Minibinder against a TetR-type DNA-binding domain: what each mutation does at the interface

The target is an HTH tetR-type domain-containing protein from Actinomycetes; the stretch used here may be only one domain of it. TetR-type domains of this kind are best known for binding DNA.

Target sequence: MSNTRADVLAAARAILAEHSLADLTMRRLATDLGVRPNALYWHFPNKQSMLAALADDILSTVAAPAAGDLPDRIRAVAIAMRQALLSVPDSAEIVSSAWASGLAARDTVNVVVDVAARGGLGPETSAGVATAVCQLTIGLTIEEQTRTQMERLGVIEPSGRDFDAEFASGLSVIVAGAAAGANPPPD

The binder is a 68-residue minibinder.

Starting design: SKEEILEEAKEEIEKSAEEIVKVIEEIEEQVDAGADPKEIRNSINYLEDLIDEFREEVAKFLSALKAA

Predicted structure:
């Protein structure tokens, strides 16, 4: 009983850092932790649940700054999310799948919703801004992480793409839209 | 290369199949020994994840064959 839920997630992060998502299996986790595979299932009923917990863990530090206006606070969340994903190889694919299955908490979406709502946006627009921000961040990071891996393996040549610039540009469009919605013209 | 992808997929299929057989034998032993039903369920859950992984590796192999 020396292995906790946190121990399993740490081992999963190590596999991603040293290998890949393809190598992240319940069998490999058990081997690396020195336990029988069925012991992991006291913590997670299946691999999907483990991956969802990992997704939540990876994004657990993403928060809005307490200070700043609506555009700056949304931008800060998006940047923090991108940095959290980039710090863990293959993480954006894991998050995307975990959110699609509904098994993850999706706390980062709620962070953006809250920032938008407190900035004066109605509930439907706040949800739309949160979706746009999170999906831009996830989608570009999936592409970036996939290309980086393929380039390192020699499967493709390095691109001339600047993912930092693409992210910043797309984010600015979303943030401008949010800002416009929060500051309607006076009557 | 395509040839490396096919060989890797075959290796993973073999490893997965061996583990599936091993886990089936372990479940049989647990049942015969009267193990805790929760322990048996955990082994079954592991087997289900292994079967999913096996299916994925077979699909990868077949996809690589079609590309060739």
């Amino acid at each position: 009983m020396s292995n906790t839920r946190a121990d399993v997630l740490a081992a999963a992060r190590a596999i991603l850092a040293e290998h890949s998502l393809a190598d992240l299996t319940m069998r490999r986790l058990a081997t690396d932790l020195g336990v029988r595979p069925n012991a992991l299932y006291w913590h997670f009923p299946n691999k999907q649940s483990m991956l969802a917990a990992l997704a939540d863990d990876i994004l657990s530090t993403v928060a809005a700054p307490a200070a700043g206006d609506l555009p700056d606070r949304i931008r800060a969340v998006a940047i923090a999310m991108r940095q959290a994903l980039l710090s863990v190889p293959d993480s954006a694919e894991i998050v995307s799948s975990a959110w699609a299955s509904g098994l993850a908490a999706r706390d980062t979406v709620n962070v953006v919703v809250d920032v938008a709502a407190r900035g004066g946006l109605g509930p439907e627009t706040s949800a739309g801004v949160a979706t746009a921000v999170c999906q831009l961040t996830i989608g570009l990071t999936i592409e970036e992480q996939t290309r980086t891996q393929m380039e390192r393996l020699g499967v493709i040549e390095p691109s001339g793409r600047d993912f930092d610039a693409e992210f910043a540009s797309g984010l600015s469009v979303i943030v401008a839209g949010a800002a416009a919605g929060a500051n309607p013209p006076p009557d | 290369s395509k040839e490396e992808i096919l060989e890797e997929a075959k290796e993973e299929i073999e490893k997965s199949a061996e583990e599936i057989v091993k886990v089936i034998e372990e479940i049989e032993e647990q049942v015969d020994a009267g193990a805790d039903p929760k322990e048996i369920r955990n082994s079954i859950n592991y087997l289900e994840d292994l079967i999913d992984e096996f299916r994925e590796e077979v699909a990868k192999f077949l996809s690589a064959l079609k590309a060739a």

The starting design sits on the target mainly through its helix 2, with helix 1 helping at one edge. On helix 2, binder Y46 lies against target M26, R27, P37 and Y41, while binder D49 hydrogen-bonds to target Y41 and to the backbone of target K47. Binder N42 and K38 reach target W42, S43 hydrogen-bonds to target N38, N45 touches target Y41, E39 forms a salt bridge with target R36, and E53 sits by target T25. On helix 1, the backbone of binder K15 hydrogen-bonds to target R27, and E19 lies against that same arginine.

Structures and binding effects here are all computed, not measured, and any of them could be wrong. Each step below is compared with the working design, meaning the best one so far.

1. The verdict on E39Q + Y46L is reduced binding, by a plain margin in the prediction, so the working design stays as it was. Both positions are on helix 2. E39 had a salt bridge with target R36; the neutral Q39 only grazes target W42. Y46 had covered target M26, R27, P37 and Y41; L46 keeps P37 and Y41 and adds N38, but loses M26 and R27. Binder E12 gains a salt bridge with R27 and E53 a hydrogen bond to the backbone of M26, while N42 loses its contact with N38. Leucine probably cannot replace the broad aromatic ring, though the lost charge at 39 may matter too.

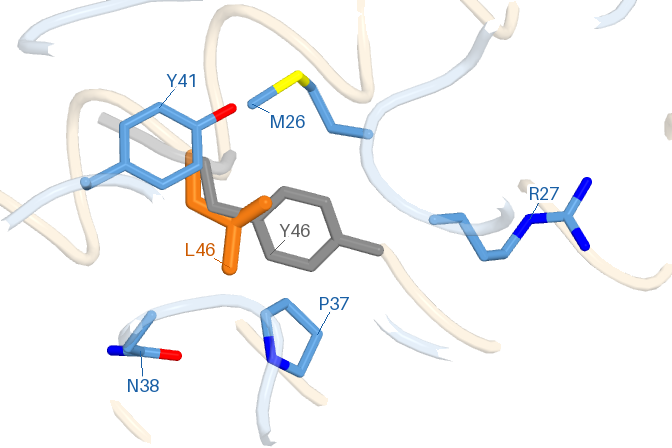
Close-up of Y46L, with the old side chain in gray, the new one in orange and target residues M26, R27, P37, N38 and Y41 in blue. Dashes in these pictures mark polar contacts in a single prediction; the discussion ignores those that don't recur across predictions.

2. Upon E19M + D49Q, the complex with the target is predicted to form far less readily, and neither mutation is kept. E19, on helix 1, had rested against target R27. D49, on helix 2, had hydrogen-bonded to target Y41 and to the K47 backbone, while also touching N46. The model no longer places the binder reliably, so there are no new contacts to read. Both mutations remove a negative charge, one beside R27 and one beside K47, which may be the problem; the pair doesn't show which loss weighs more.

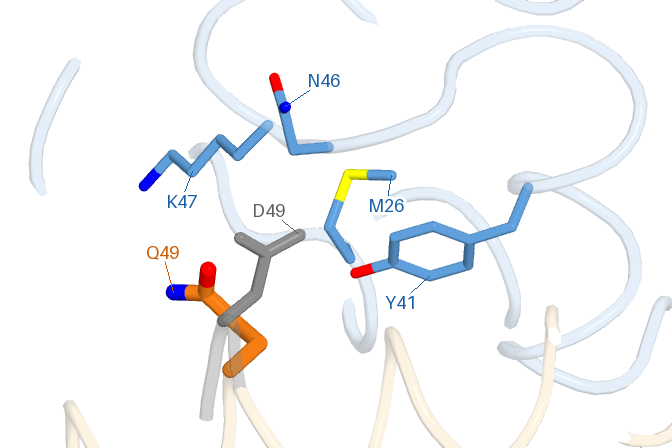
Close-up of D49Q, with target residues M26, Y41, N46 and K47.

3. Curator note: with K38W + D49L in place, the binder plausibly binds the target much worse, going by the prediction. The working design is unchanged. K38, near the start of helix 2, had lain along target W42, and D49 had its hydrogen bonds to Y41 and the K47 backbone. Again the predicted placement is too uncertain to say what W38 or L49 touches. Leucine has neither charge nor hydrogen-bonding groups, so it likely cannot do the aspartate's job. Whether tryptophan at 38 helps or hurts is hidden by its partner.

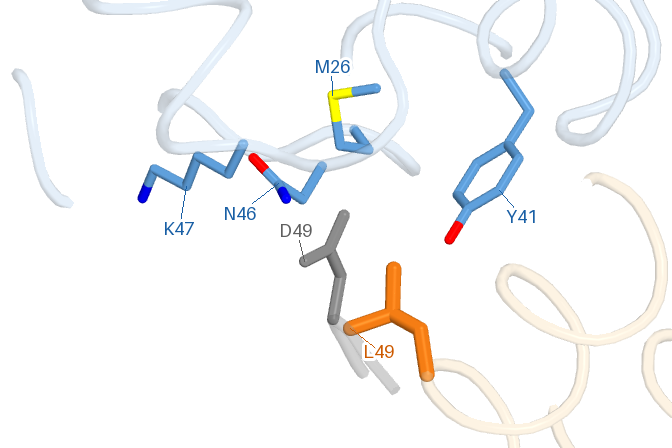
Close-up of D49L, with target residues M26, Y41, N46 and K47.

4. Scored S43H + D49R. Verdict: a large predicted loss, and the working design carries on without them. S43 had hydrogen-bonded to target N38 from the middle of helix 2, and D49 had anchored to Y41 and K47 further along. With both changed, the model finds no pose it can trust. Arginine reverses the charge at 49 and would put a positive group near the positive K47, a likely source of repulsion. The bulkier histidine at 43 could contribute, but this step cannot separate the two.

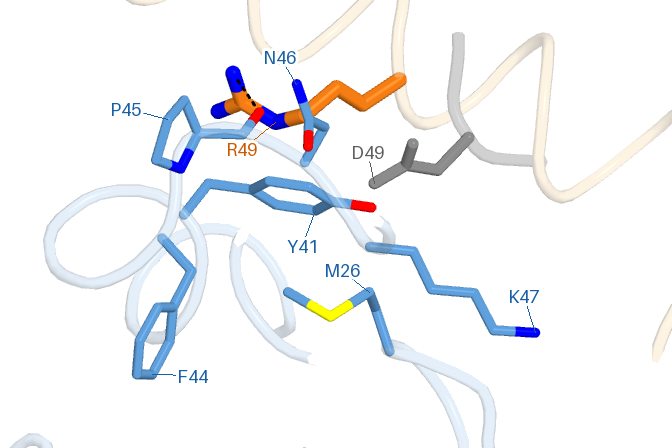
Close-up of D49R, with target residues M26, Y41, F44, P45, N46 and K47.

5. Here K38Y + Y46A lowers binding, and by a lot, according to the prediction; the working design is retained. K38 had been in contact with target W42, and Y46 with M26, R27, P37 and Y41. The binder's position becomes unreliable in the model, so the new contacts are unknown. Alanine is tiny next to tyrosine and probably leaves much of that four-residue patch uncovered. Tyrosine at 38 is untested on its own.

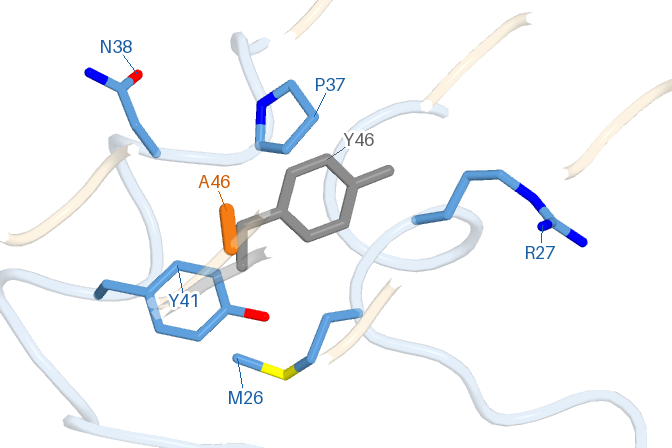
Close-up of Y46A, with target residues M26, R27, P37, N38 and Y41.

6. Bottom line on K15F + N45Q: binding is predicted to be about unaffected, so neither mutation is carried forward. On helix 1, K15 had hydrogen-bonded to target R27 through its backbone; F15 instead lays its side chain against R27. On helix 2, N45 had touched target Y41, and Q45 touches both Y41 and P45. Binder E53 also picks up a salt bridge with R27. Glutamine is a longer relative of asparagine with the same kind of polar group, which may be why position 45 seems to tolerate it. The extra contacts bring no visible benefit, and the contacts alone don't say why.

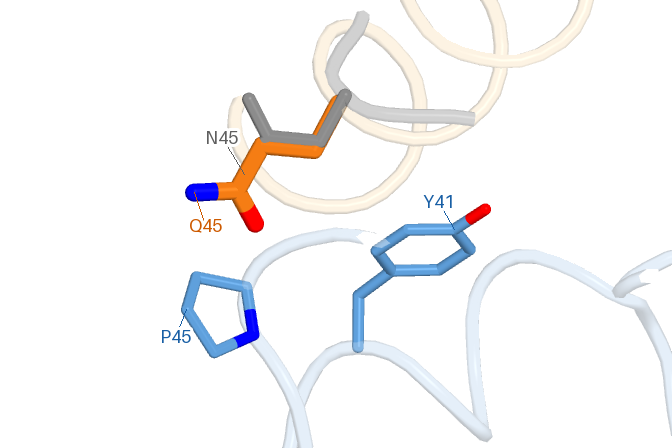
Close-up of N45Q, with target residues Y41 and P45.

7. The verdict on Y46V + D49T is strongly reduced binding, as predicted, and the working design stays put. These residues sit one turn apart on helix 2: Y46 covering M26, R27, P37 and Y41, D49 bonded to Y41 and the K47 backbone. No dependable placement survives the double change. Valine is smaller and not aromatic, and threonine has no negative charge, so both anchors are probably weakened at once. How much each costs is not resolved.

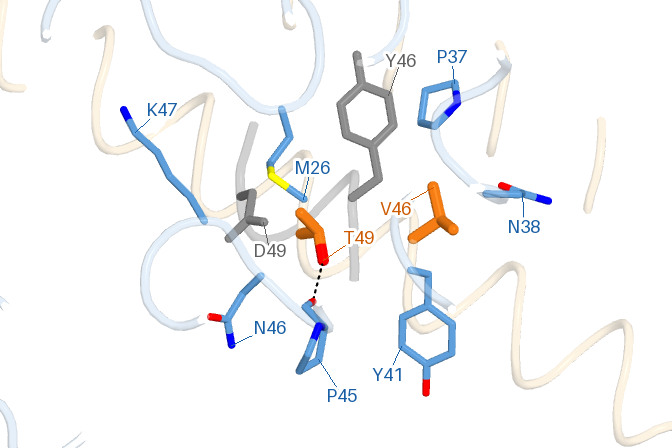
Close-up of Y46V and D49T, with target residues M26, P37, N38, Y41, P45, N46 and K47.

8. Upon E39Q + Y46W, the complex with the target is expected to form less readily, a plain loss, and the mutations are dropped. Q39 gives up the salt bridge with target R36 and just brushes W42. W46 touches the same four target residues as Y46 did: M26, R27, P37 and Y41. Nearby, N45 gains contact with P45 and E53 a salt bridge with R27, but E19 comes away from R27 and D49 from the side of K47. The larger tryptophan may push its neighbors out of place, though E39Q could share the blame.

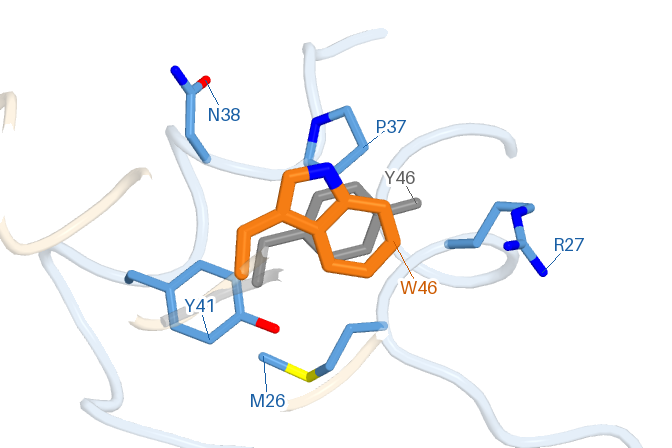
Close-up of Y46W, with target residues M26, R27, P37, N38 and Y41.

9. Curator note: with K15S + S43T in place, the binder plausibly binds the target better, in the model's prediction. Both mutations are kept, and this becomes the working design. S15 now hydrogen-bonds to target R27 through its side chain, where K15 had used its backbone. T43 keeps the hydrogen bond to target N38 that S43 made. Y46 loses its contact with M26. Serine and threonine both carry a hydroxyl, which plausibly suits these two polar partners, but the contacts don't fully explain the gain or divide it between the mutations.

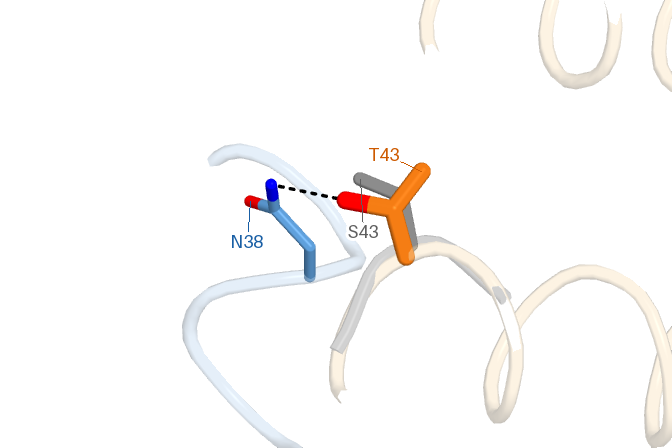
Close-up of S43T, with target residue N38.

10. Scored E26W + D52A. Verdict: a predicted gain, and both join the working design. E26, toward the end of helix 1, had a salt bridge with target R36. W26 trades it for broad contact with R36, P37 and N38. D52, on helix 2, had no lasting contact with the target, and neither does A52. A large aromatic side chain probably covers this patch better than a single charge pair did. The visible change is all at position 26, but the two mutations were not tried separately.

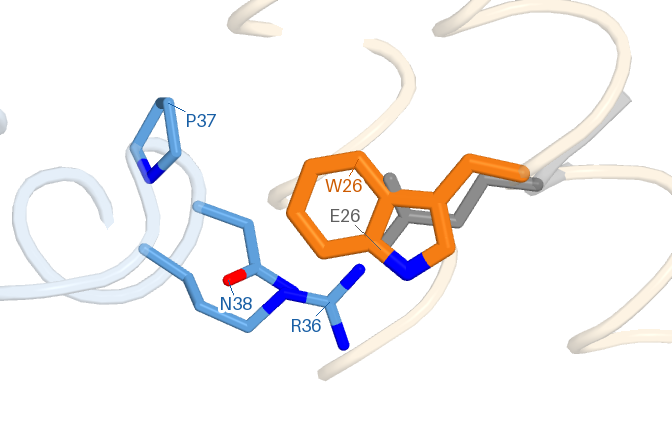
Close-up of E26W, with target residues R36, P37 and N38.

11. Here D49E + E53G lowers binding sharply in the prediction, and the working design is left alone. D49 had hydrogen-bonded to target Y41 and the K47 backbone and touched N46. E49 loses those hydrogen bonds and keeps only contact with M26 and K47. E53 had rested against T25; G53, with no side chain, reaches nothing steadily. N45 also loses its hydrogen bond to the backbone of P45. Glutamate keeps the negative charge but is longer, so size probably matters at 49 as well as charge. The glycine may add to the damage.

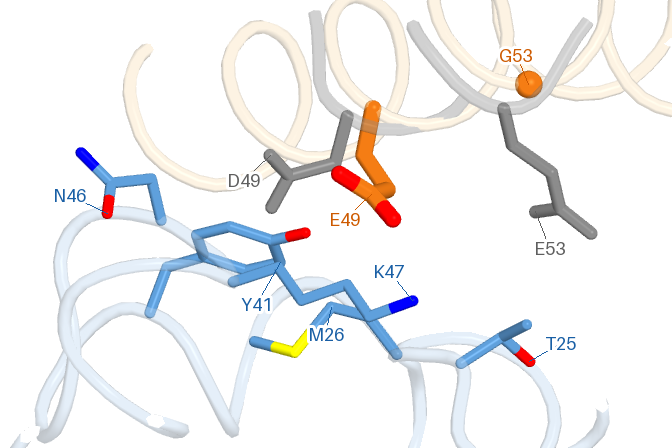
Close-up of D49E and E53G, with target residues T25, M26, Y41, N46 and K47.

12. Bottom line on N45Y + Y46L: poorer binding is predicted, by a plain margin, and neither is kept. Y45 still touches target Y41 and P45 but no longer hydrogen-bonds to the P45 backbone. L46 holds P37 and Y41 and lets go of R27. L50 now meets R27 and E53 forms a salt bridge with it, while S15 loses its hydrogen bond to R27 and E53 leaves T25. Having tyrosine next door at 45 does not seem to make up for losing the ring at 46.

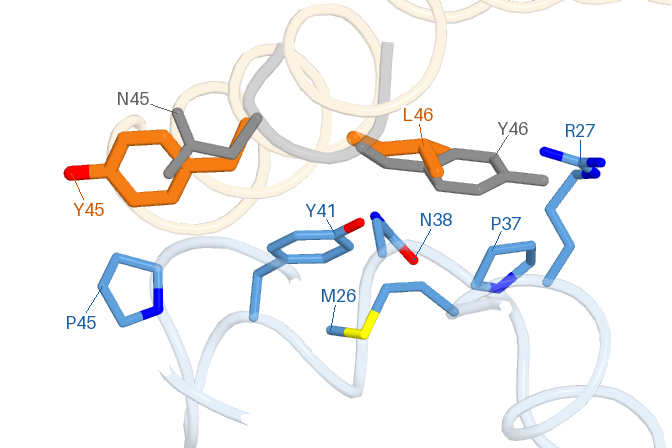
Close-up of N45Y and Y46L, with target residues M26, R27, P37, N38, Y41 and P45.

13. The verdict on K38Q + E53Q is essentially unchanged binding, as predicted, so the working design stands. Q38 still lies against target W42, as K38 did, and Q53 still sits by T25, as E53 did. The one loss is N42's contact with W42. Glutamine is neutral but still polar and fairly long, so a charge is probably not essential at either position.

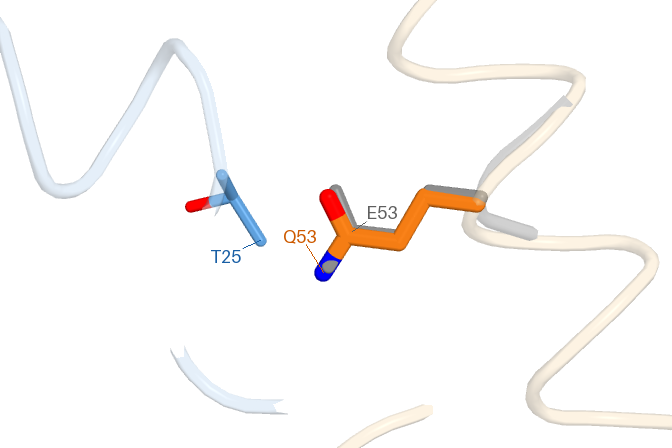
Close-up of E53Q, with target residue T25.

14. Upon E19D + D36E, the complex with the target is predicted to form less readily, a plain loss, and the mutations are not adopted. In the working design, E19 both lies against target R27 and forms a salt bridge with it. D19 keeps the salt bridge but not the wider contact. D36, in the loop between the helices, had only brushed W42, and E36 has no steady contact. S15 loses its hydrogen bond to R27, and N42 its contact with W42. Aspartate is shorter, so it probably covers less of the arginine.

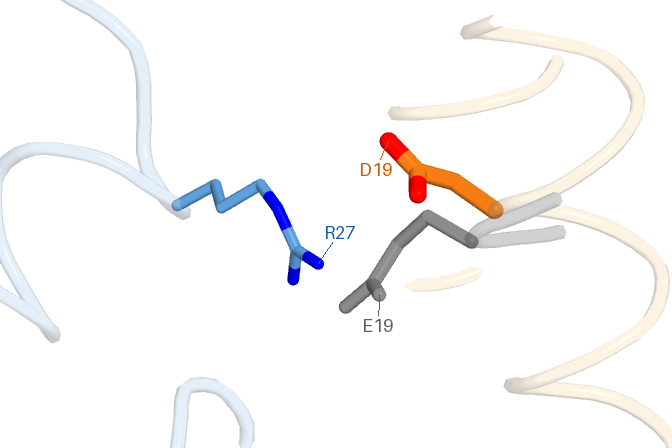
Close-up of E19D, with target residue R27.

15. Curator note: with E39Q + Y46W in place, the binder plausibly binds the target worse, by a plain predicted margin, so the working design stays. This is the pair from step 8, now on a different background. E39 here only grazes N38 and W42, and Q39 does the same, so no salt bridge is lost. W46 regains M26 while holding R27, P37 and Y41. E53 gains a salt bridge with R27, but S15 and E19 lose contacts there, and W26 loses P37. The bulk of tryptophan is the likelier culprit, though Q39 is not cleared.

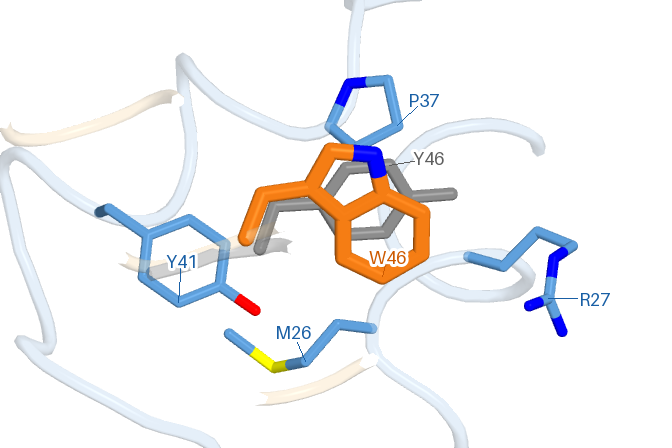
Close-up of Y46W, with target residues M26, R27, P37 and Y41.

The overall best is therefore the design from step 10, carrying K15S, S43T, E26W and D52A. It is predicted to bind far better than the starting design, and its modelled interface is confident.

Final design: SKEEILEEAKEEIESSAEEIVKVIEWIEEQVDAGADPKEIRNTINYLEDLIAEFREEVAKFLSALKAA

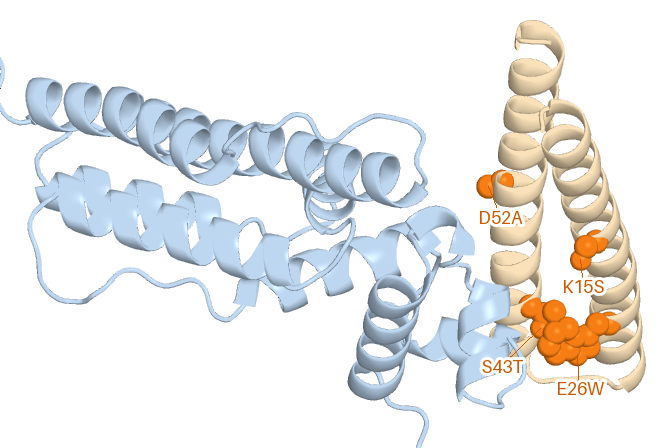
The whole final complex, with the target in pale blue, the binder in pale orange and the side chains that differ from the start as orange spheres.

What does this target want from a binder? The predictions favor aspartate at binder position 49, facing target Y41 and K47: every replacement tried there came with a large loss, even glutamate, although always alongside a second mutation. They favor tyrosine at 46, over P37, Y41 and R27; smaller side chains and tryptophan all did worse, again in pairs. Near target R27, they favor a small hydroxyl side chain at 15 and a glutamate at 19. A broad aromatic at 26 looks well matched to R36, P37 and N38, and threonine at 43 keeps the hydrogen bond to N38. Positions 38, 45 and 53 seem to accept glutamine, so they leave some room for change. The things to avoid are losing the negative charge at 49, changing its length, and swapping the ring at 46 for something smaller or bulkier.